Nanobody replacements against a YfcL family protein

A glycine sits in the middle of a helical stretch of this site, and its lack of a side chain leaves the backbone open to an approaching binder. Aromatic, aliphatic and polar residues surround it. The target is a YfcL family protein from Alteromonadaceae, possibly a single domain of it, and the binder is a nanobody. Every complex here is a computed model, and every binding outcome is a prediction drawn from those models.

Target sequence: MLPPAAAPQSVVEKIAKIESALDDVVNHGSDDELFIASYLQGHFAVEARQLEMQENATITLLDEKMQESLQQAFANNELEGDDAARVSALWAKLMSESR

Starting nanobody: QVQLQESGGGLVQPGGSLRLSCAASGDIIEIHMAGWYRQAPGHQRELVAVKLNEEKELYTESVKGRFTISRDNARKMVYLQMNSLKPEDTAVYYCNAMAFVREGGLVRLGQYWGQGTQVTVSS

Co-folded model of the target and the binder:
């Protein structure tokens, strides 16, 4: 139903894998993981949707946009306690796992 | 321009019930997740309940079985039904939502808080 993405297929495939991993954690993860994964999922949805429409998209650009989005949110004190560190750790894990 | 407005707080005896409501208004495309936090004097604000999507919600351990979160996506409302209230539930309760909003022709993810509503459980 969606039009083809403008981004390179390798980037589209990486986005799809990350989406699937996040969905799995939200639907099947432990209670400790659910809030963190859902928070990250919201940020990812915005950045991934925008990137898919860019012919020059790269995995590096995805990471840069995500880091910018998360750091901006952290600077606004959106999260409490260790949650910001846990969100960053989950993102790093997802980036390393999608080989 | 997005605003959250709580209602339903008040004074209740131990064992009693209250229902909190939170109305979200403004230029919201879609609420991603929404919930309730509380803060008692001298304590950090803590998560009470969050509705992650239509099928999933989380509760802090001390309220499981007693509190129920729900939401009405069409009306952009979030609710917290609080039963079997205890003195330790006394706090200011805040509504929180993460929502996709339109800003300057772009979609952004925003996080919004209500002003809080006092819940006091005392005999």
């Amino acid at each position: 139903m969606l039009p083809p993405a403008a981004a390179p297929q390798s980037v589209v495939e990486k986005i799809a894998k990350i989406e699937s991993a996040l969905d799995d954690v939200v639907n099947h993860g432990s209670d400790d993981e659910l809030f963190i994964a859902s928070y990250l999922q919201g940020h990812f949805a915005v950045e991934a949707r925008q990137l898919e429409m860019q012919e020059n998209a790269t995995i590096t650009l995805l990471d840069e946009k995500m880091q910018e989005s998360l750091q901006q949110a952290f600077a606004n004190n959106e999260l409490e306690g260790d949650d910001a560190a846990r969100v960053s750790a989950l993102w790093a894990k997802l980036m390393s796992e999608s080989r | 321009q997005v605003q959250l407005q709580e209602s339903g707080g008040g004074l209740v005896q131990p064992g009693g019930s209250l229902r909190l409501s939170c109305a979200a208004s403004g230029d919201i495309i879609e609420i991603h997740m929404a919930g309730w936090y509380r803060q008692a004097p001298g304590h950090q604000r803590e998560l009470v309940a969050v509705k992650l999507n239509e099928e999933k919600e989380l509760y802090t351990e001390s309220v499981k079985g007693r509190f129920t979160i729900s939401r009405d996506n069409a009306r952009k409302m979030v609710y917290l039904q609080m039963n079997s209230l205890k003195p330790e539930d006394t706090a200011v309760y805040y509504c929180n939502a993460m929502a996709f909003v339109r800003e300057g022709g772009l979609v952004r993810l925003g996080q919004y808080w209500g002003q809080g509503t006092q819940v006091t459980v005392s005999s």

Numbering is sequential along each chain, with no antibody scheme applied. At the start, the binder's CDR1 residues H32 and M33 cover target F35, S38 and the glycine, G42. In CDR2, L52, K56 and L58 face target N27, D31, L34 and F35. In CDR3, M98 meets target Y39, F100 lies over G42, A45 and V46, L109 over G42 and H43, and Q111 reaches E78 in a loop. Each mutant is built from and compared with the current lead, initially this starting design. All replacements are in the binder.

1. H32S is predicted to impair binding. The histidine hydrogen-bonds to the backbone of target S38 and rests against G42, whereas with serine the model finds no reliable placement for the nanobody. Serine can form hydrogen bonds too, but it is probably too short to reach that backbone and cover the glycine. H32 stays.

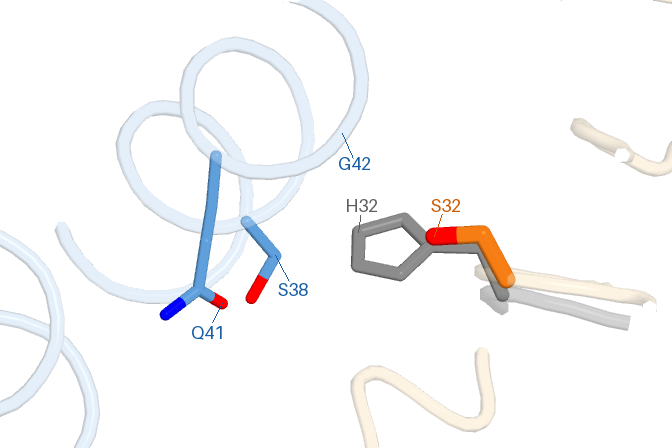
H32S near target S38, Q41 and G42, with the old side chain gray, the new one orange and target residues blue. Only one of the repeated predictions is pictured each time, with dashes for its possible hydrogen bonds; the text counts only contacts that most of the models share.

2. With H32N, predicted affinity falls. Asparagine is longer than serine and can often mimic a histidine ring nitrogen, yet the docking is again uncertain. The two results suggest that polarity alone is insufficient beside target S38 and G42, and that the ring's shape matters. The lead keeps its histidine.

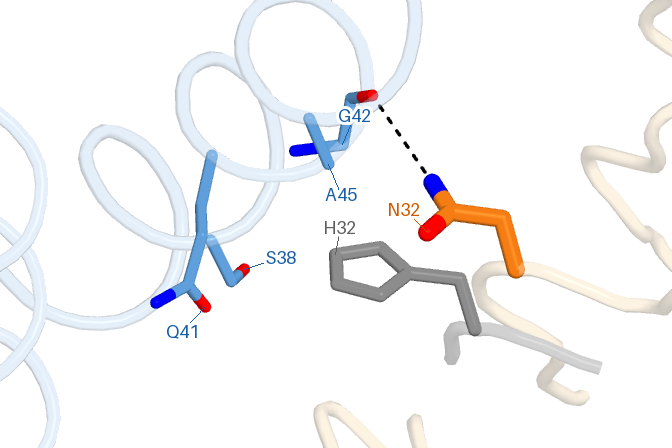
H32N beside target S38, Q41, G42 and A45.

3. L58V/F100W comes out behind in the prediction and is dropped. Binder L58 lies against target D31, L34 and F35, while F100 covers the small residues G42, A45 and V46. Valine shortens the first side chain and tryptophan enlarges the second, so a gap or a clash is conceivable. Without a dependable model of the complex, neither replacement can be singled out.

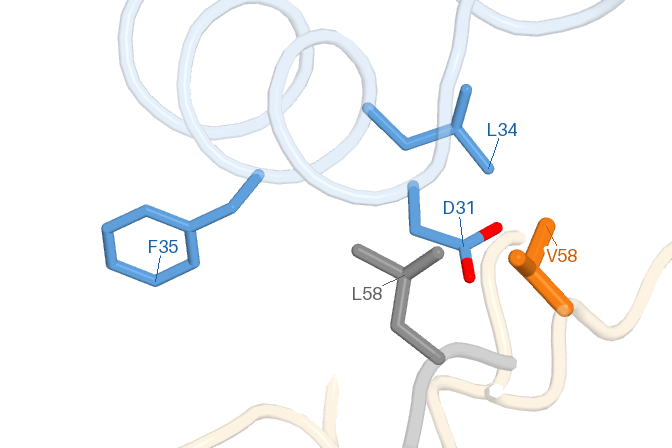
L58V with target D31, L34 and F35.

4. L52I/L58G is less likely to bind, by the model. Both leucines touch the hydrophobic target pair L34 and F35. Isoleucine keeps the volume at 52 but branches earlier, while glycine removes the side chain at 58 and loosens the backbone. No trustworthy arrangement emerges to separate these effects, and the starting design remains the lead.

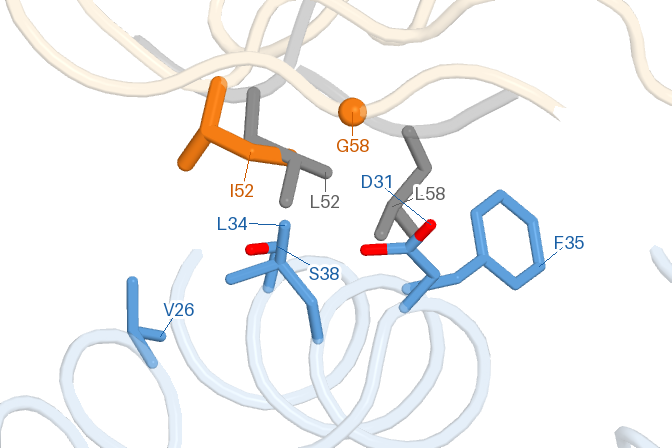
L52I/L58G with target V26, D31, L34, F35 and S38.

5. M98F is predicted to improve binding. Phenylalanine keeps the methionine's contact with target Y39, and binder L52 gains a contact with S38. A flat, fairly rigid ring plausibly fits against tyrosine better than a flexible chain does. This mutant becomes the current lead.

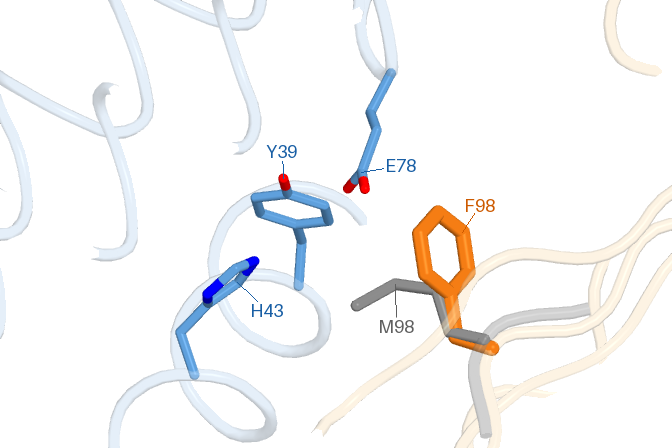
M98F near target Y39, H43 and E78.

6. F98L is predicted to be harmful. The lead's ring sits against target Y39, but with leucine the model cannot settle on how the two proteins meet. Since phenylalanine does better than both methionine and leucine, this spot seems to favor a broad aromatic face over hydrophobicity alone. F98 is retained.

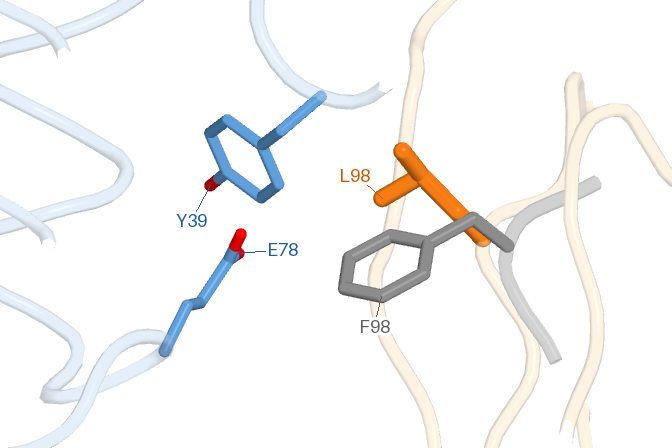
F98L with target Y39 and E78.

7. L109F makes predicted affinity rise sharply. The partners are still target G42 and H43, but a ring can presumably lie flatter over the exposed glycine and offer more surface to the histidine. The rest of the interface adjusts: binder H32 gains a hydrogen bond to S38, M33 reaches Y39 and V50 reaches F35, while H32 gives up G42 and L52 gives up S38. The current lead now carries M98F/L109F.

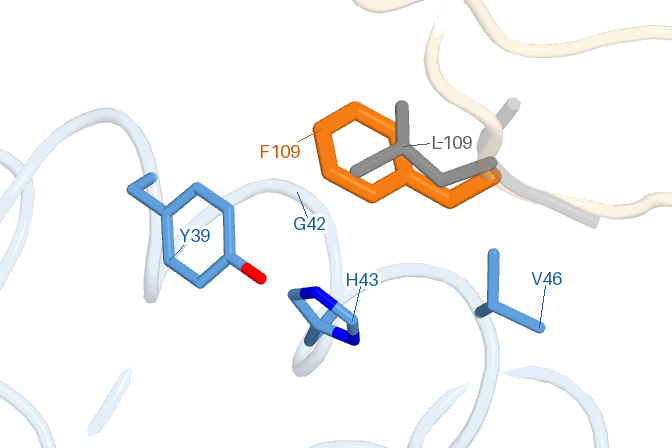
L109F among target Y39, G42, H43 and V46.

8. K56Y comes out far behind in the prediction. Lysine runs along target N27 and hydrogen-bonds to its backbone, whereas tyrosine leaves N27 and touches L34 instead. Binder H32 also loses its newly gained hydrogen bond to S38. The hydrophobic contact apparently does not make up for these losses, so K56 stays in the lead.

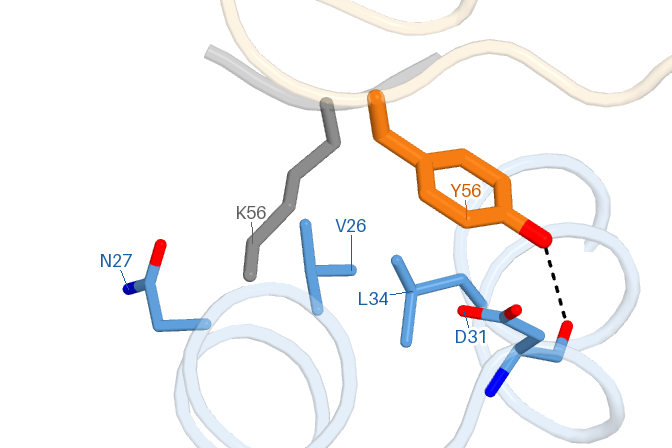
K56Y near target V26, N27, D31 and L34.

9. K56S/L58P is predicted to impair binding severely. The lead's contacts with target N27 and D31 vanish, neither new residue holds on to the target, and the nanobody docks in a different way. Serine lacks lysine's reach and proline may distort the strand, though their separate costs are unknown. The pair is discarded.

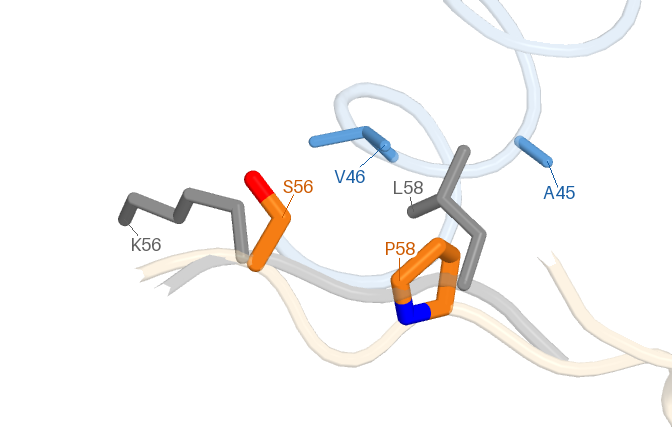
K56S/L58P with target A45 and V46, the old binder overlaid on the new pose.

10. L58F is much less likely to bind, by the model. Like the lead's leucine, the ring contacts target D31. However, binder V50 and L52 both lose F35, and M33 loses Y39. New contacts from binder F98 to F35 and from Q111 to the E78 backbone do not rescue it. The larger side chain may prop the neighboring residues away from the target, and the lead is unchanged.

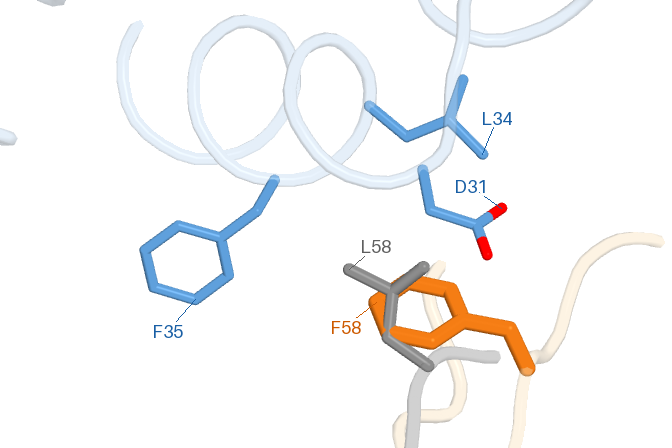
L58F beside target D31, L34 and F35.

11. With L58T, predicted affinity falls steeply. Threonine only grazes target D31, and binder V50 loses F35, although F98 again picks up F35 and Q111 hydrogen-bonds to the E78 backbone. A hydroxyl might seem a good partner for aspartate, but it probably sits too far back. With a larger and a smaller residue both faring badly, leucine looks well sized for this spot and is kept.

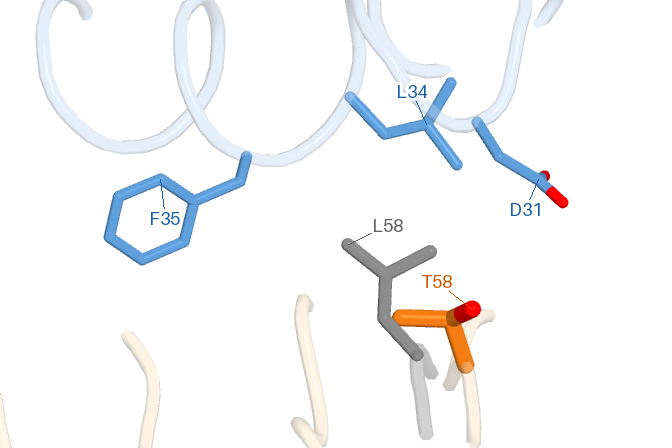
L58T beside target D31, L34 and F35.

12. L52I/K56H comes out ahead in the prediction. Isoleucine preserves the contacts with target L34 and F35. Histidine gives up lysine's backbone hydrogen bond but stays against N27 and adds L34, which may suit a compact polar ring at a partly hydrophobic edge. Binder F98 gains F35, Q111 bonds to the E78 backbone and V50 loses F35, but those shifts also occur in mutants 10 and 11 and cannot alone explain the gain. Neither replacement is tested by itself, so they share the credit and both enter the current lead.

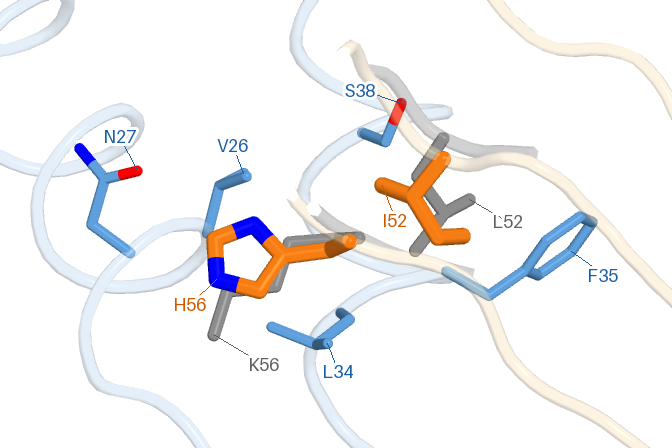
L52I/K56H among target V26, N27, L34, F35 and S38.

13. E54D is predicted to be harmless, with no clear benefit either. This CDR2 position makes no lasting contact with the target as glutamate or as aspartate. Shortening it while keeping the charge would be expected to matter little, and the lead retains E54.

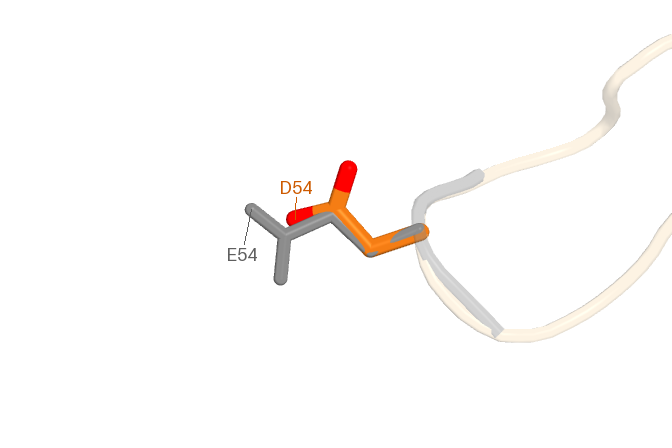
E54D, with no target residue close enough to be drawn.

14. I52T/F109W is predicted to be very harmful. Threonine puts a hydroxyl where isoleucine meets hydrophobic target L34 and F35, and tryptophan adds bulk where phenylalanine covers G42 and H43. Either could upset the fit, but the modeled complex is too uncertain to tell which does. Neither is carried forward.

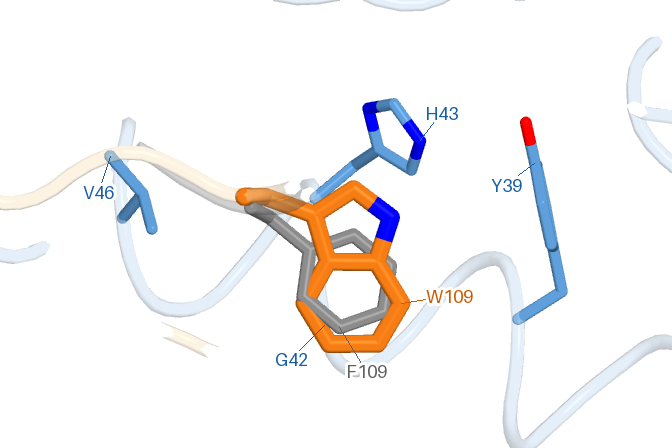
F109W with target Y39, G42, H43 and V46.

15. H56F leaves the design far behind in the prediction. Phenylalanine keeps target L34 but loses N27, and the nanobody shifts. Binder V50 regains F35, while the H32 side of the interface loses a hydrogen bond to S38, F98 loses F35 and Q111 loses its bond to the E78 backbone. The resemblance to K56Y suggests that position 56 needs to stay on N27, which lysine and histidine manage and the larger aromatics do not. H56 remains.

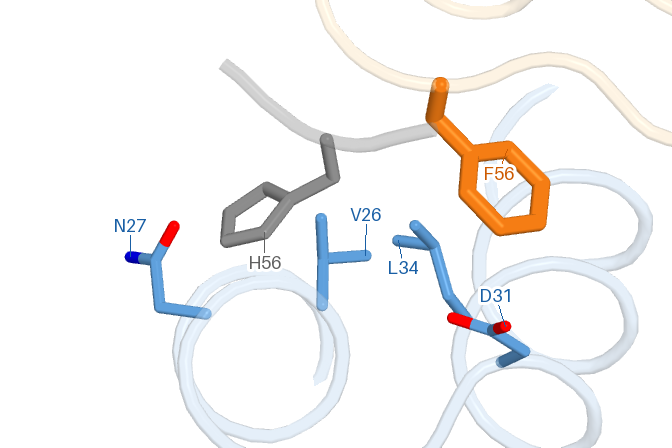
H56F near target V26, N27, D31 and L34.

16. F109L is predicted to impair binding. The restored leucine still touches target G42 and H43, and binder H32 returns to G42, but F100 loses A45. This agrees in direction with mutant 7 and suggests that the ring both covers the helix better and helps seat F100. The lead keeps F109.

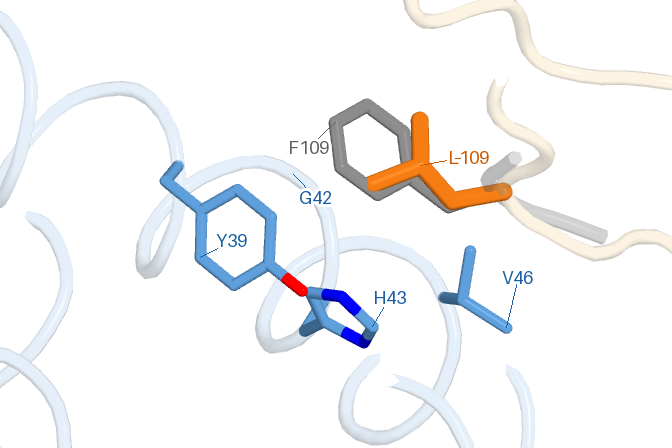
F109L among target Y39, G42, H43 and V46.

The best design overall is mutant 12, which carries L52I/K56H/M98F/L109F. It is predicted to bind far better than the starting nanobody, and its interface is modeled with confidence.

Final nanobody: QVQLQESGGGLVQPGGSLRLSCAASGDIIEIHMAGWYRQAPGHQRELVAVKINEEHELYTESVKGRFTISRDNARKMVYLQMNSLKPEDTAVYYCNAFAFVREGGLVRFGQYWGQGTQVTVSS

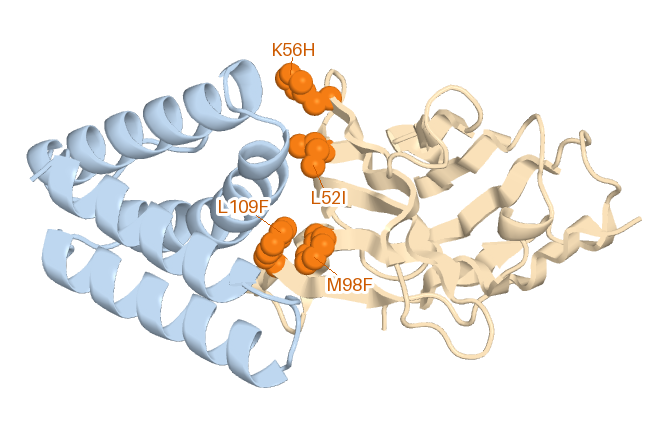
The final complex, with the target pale blue, the binder pale orange and the side chains that differ from the start as orange spheres.

For this target, the predictions favor phenylalanine in CDR3: at binder 109 over target G42 and H43, the largest single gain, and at 98 against F35 and Y39. Binder F100 covers G42, A45 and V46, though it is never varied alone. In CDR1 they favor histidine at 32 to hydrogen-bond with target S38, beside M33 on F35, S38 and Y39. In CDR2 they favor an aliphatic residue at 52 for target L34 and F35, histidine at 56 (paired with I52) to span N27 and L34, and leucine at 58 against D31. Binder Q111 adds a polar link to target E78, while position 54 appears to contribute little.

The predictions argue against serine or asparagine at binder 32, leucine at 98 or 109, tyrosine or phenylalanine at 56, and either enlarging or shortening L58. Tryptophan at 100 or 109 and threonine at 52 appear only in unfavorable pairs, so the case against each is less certain.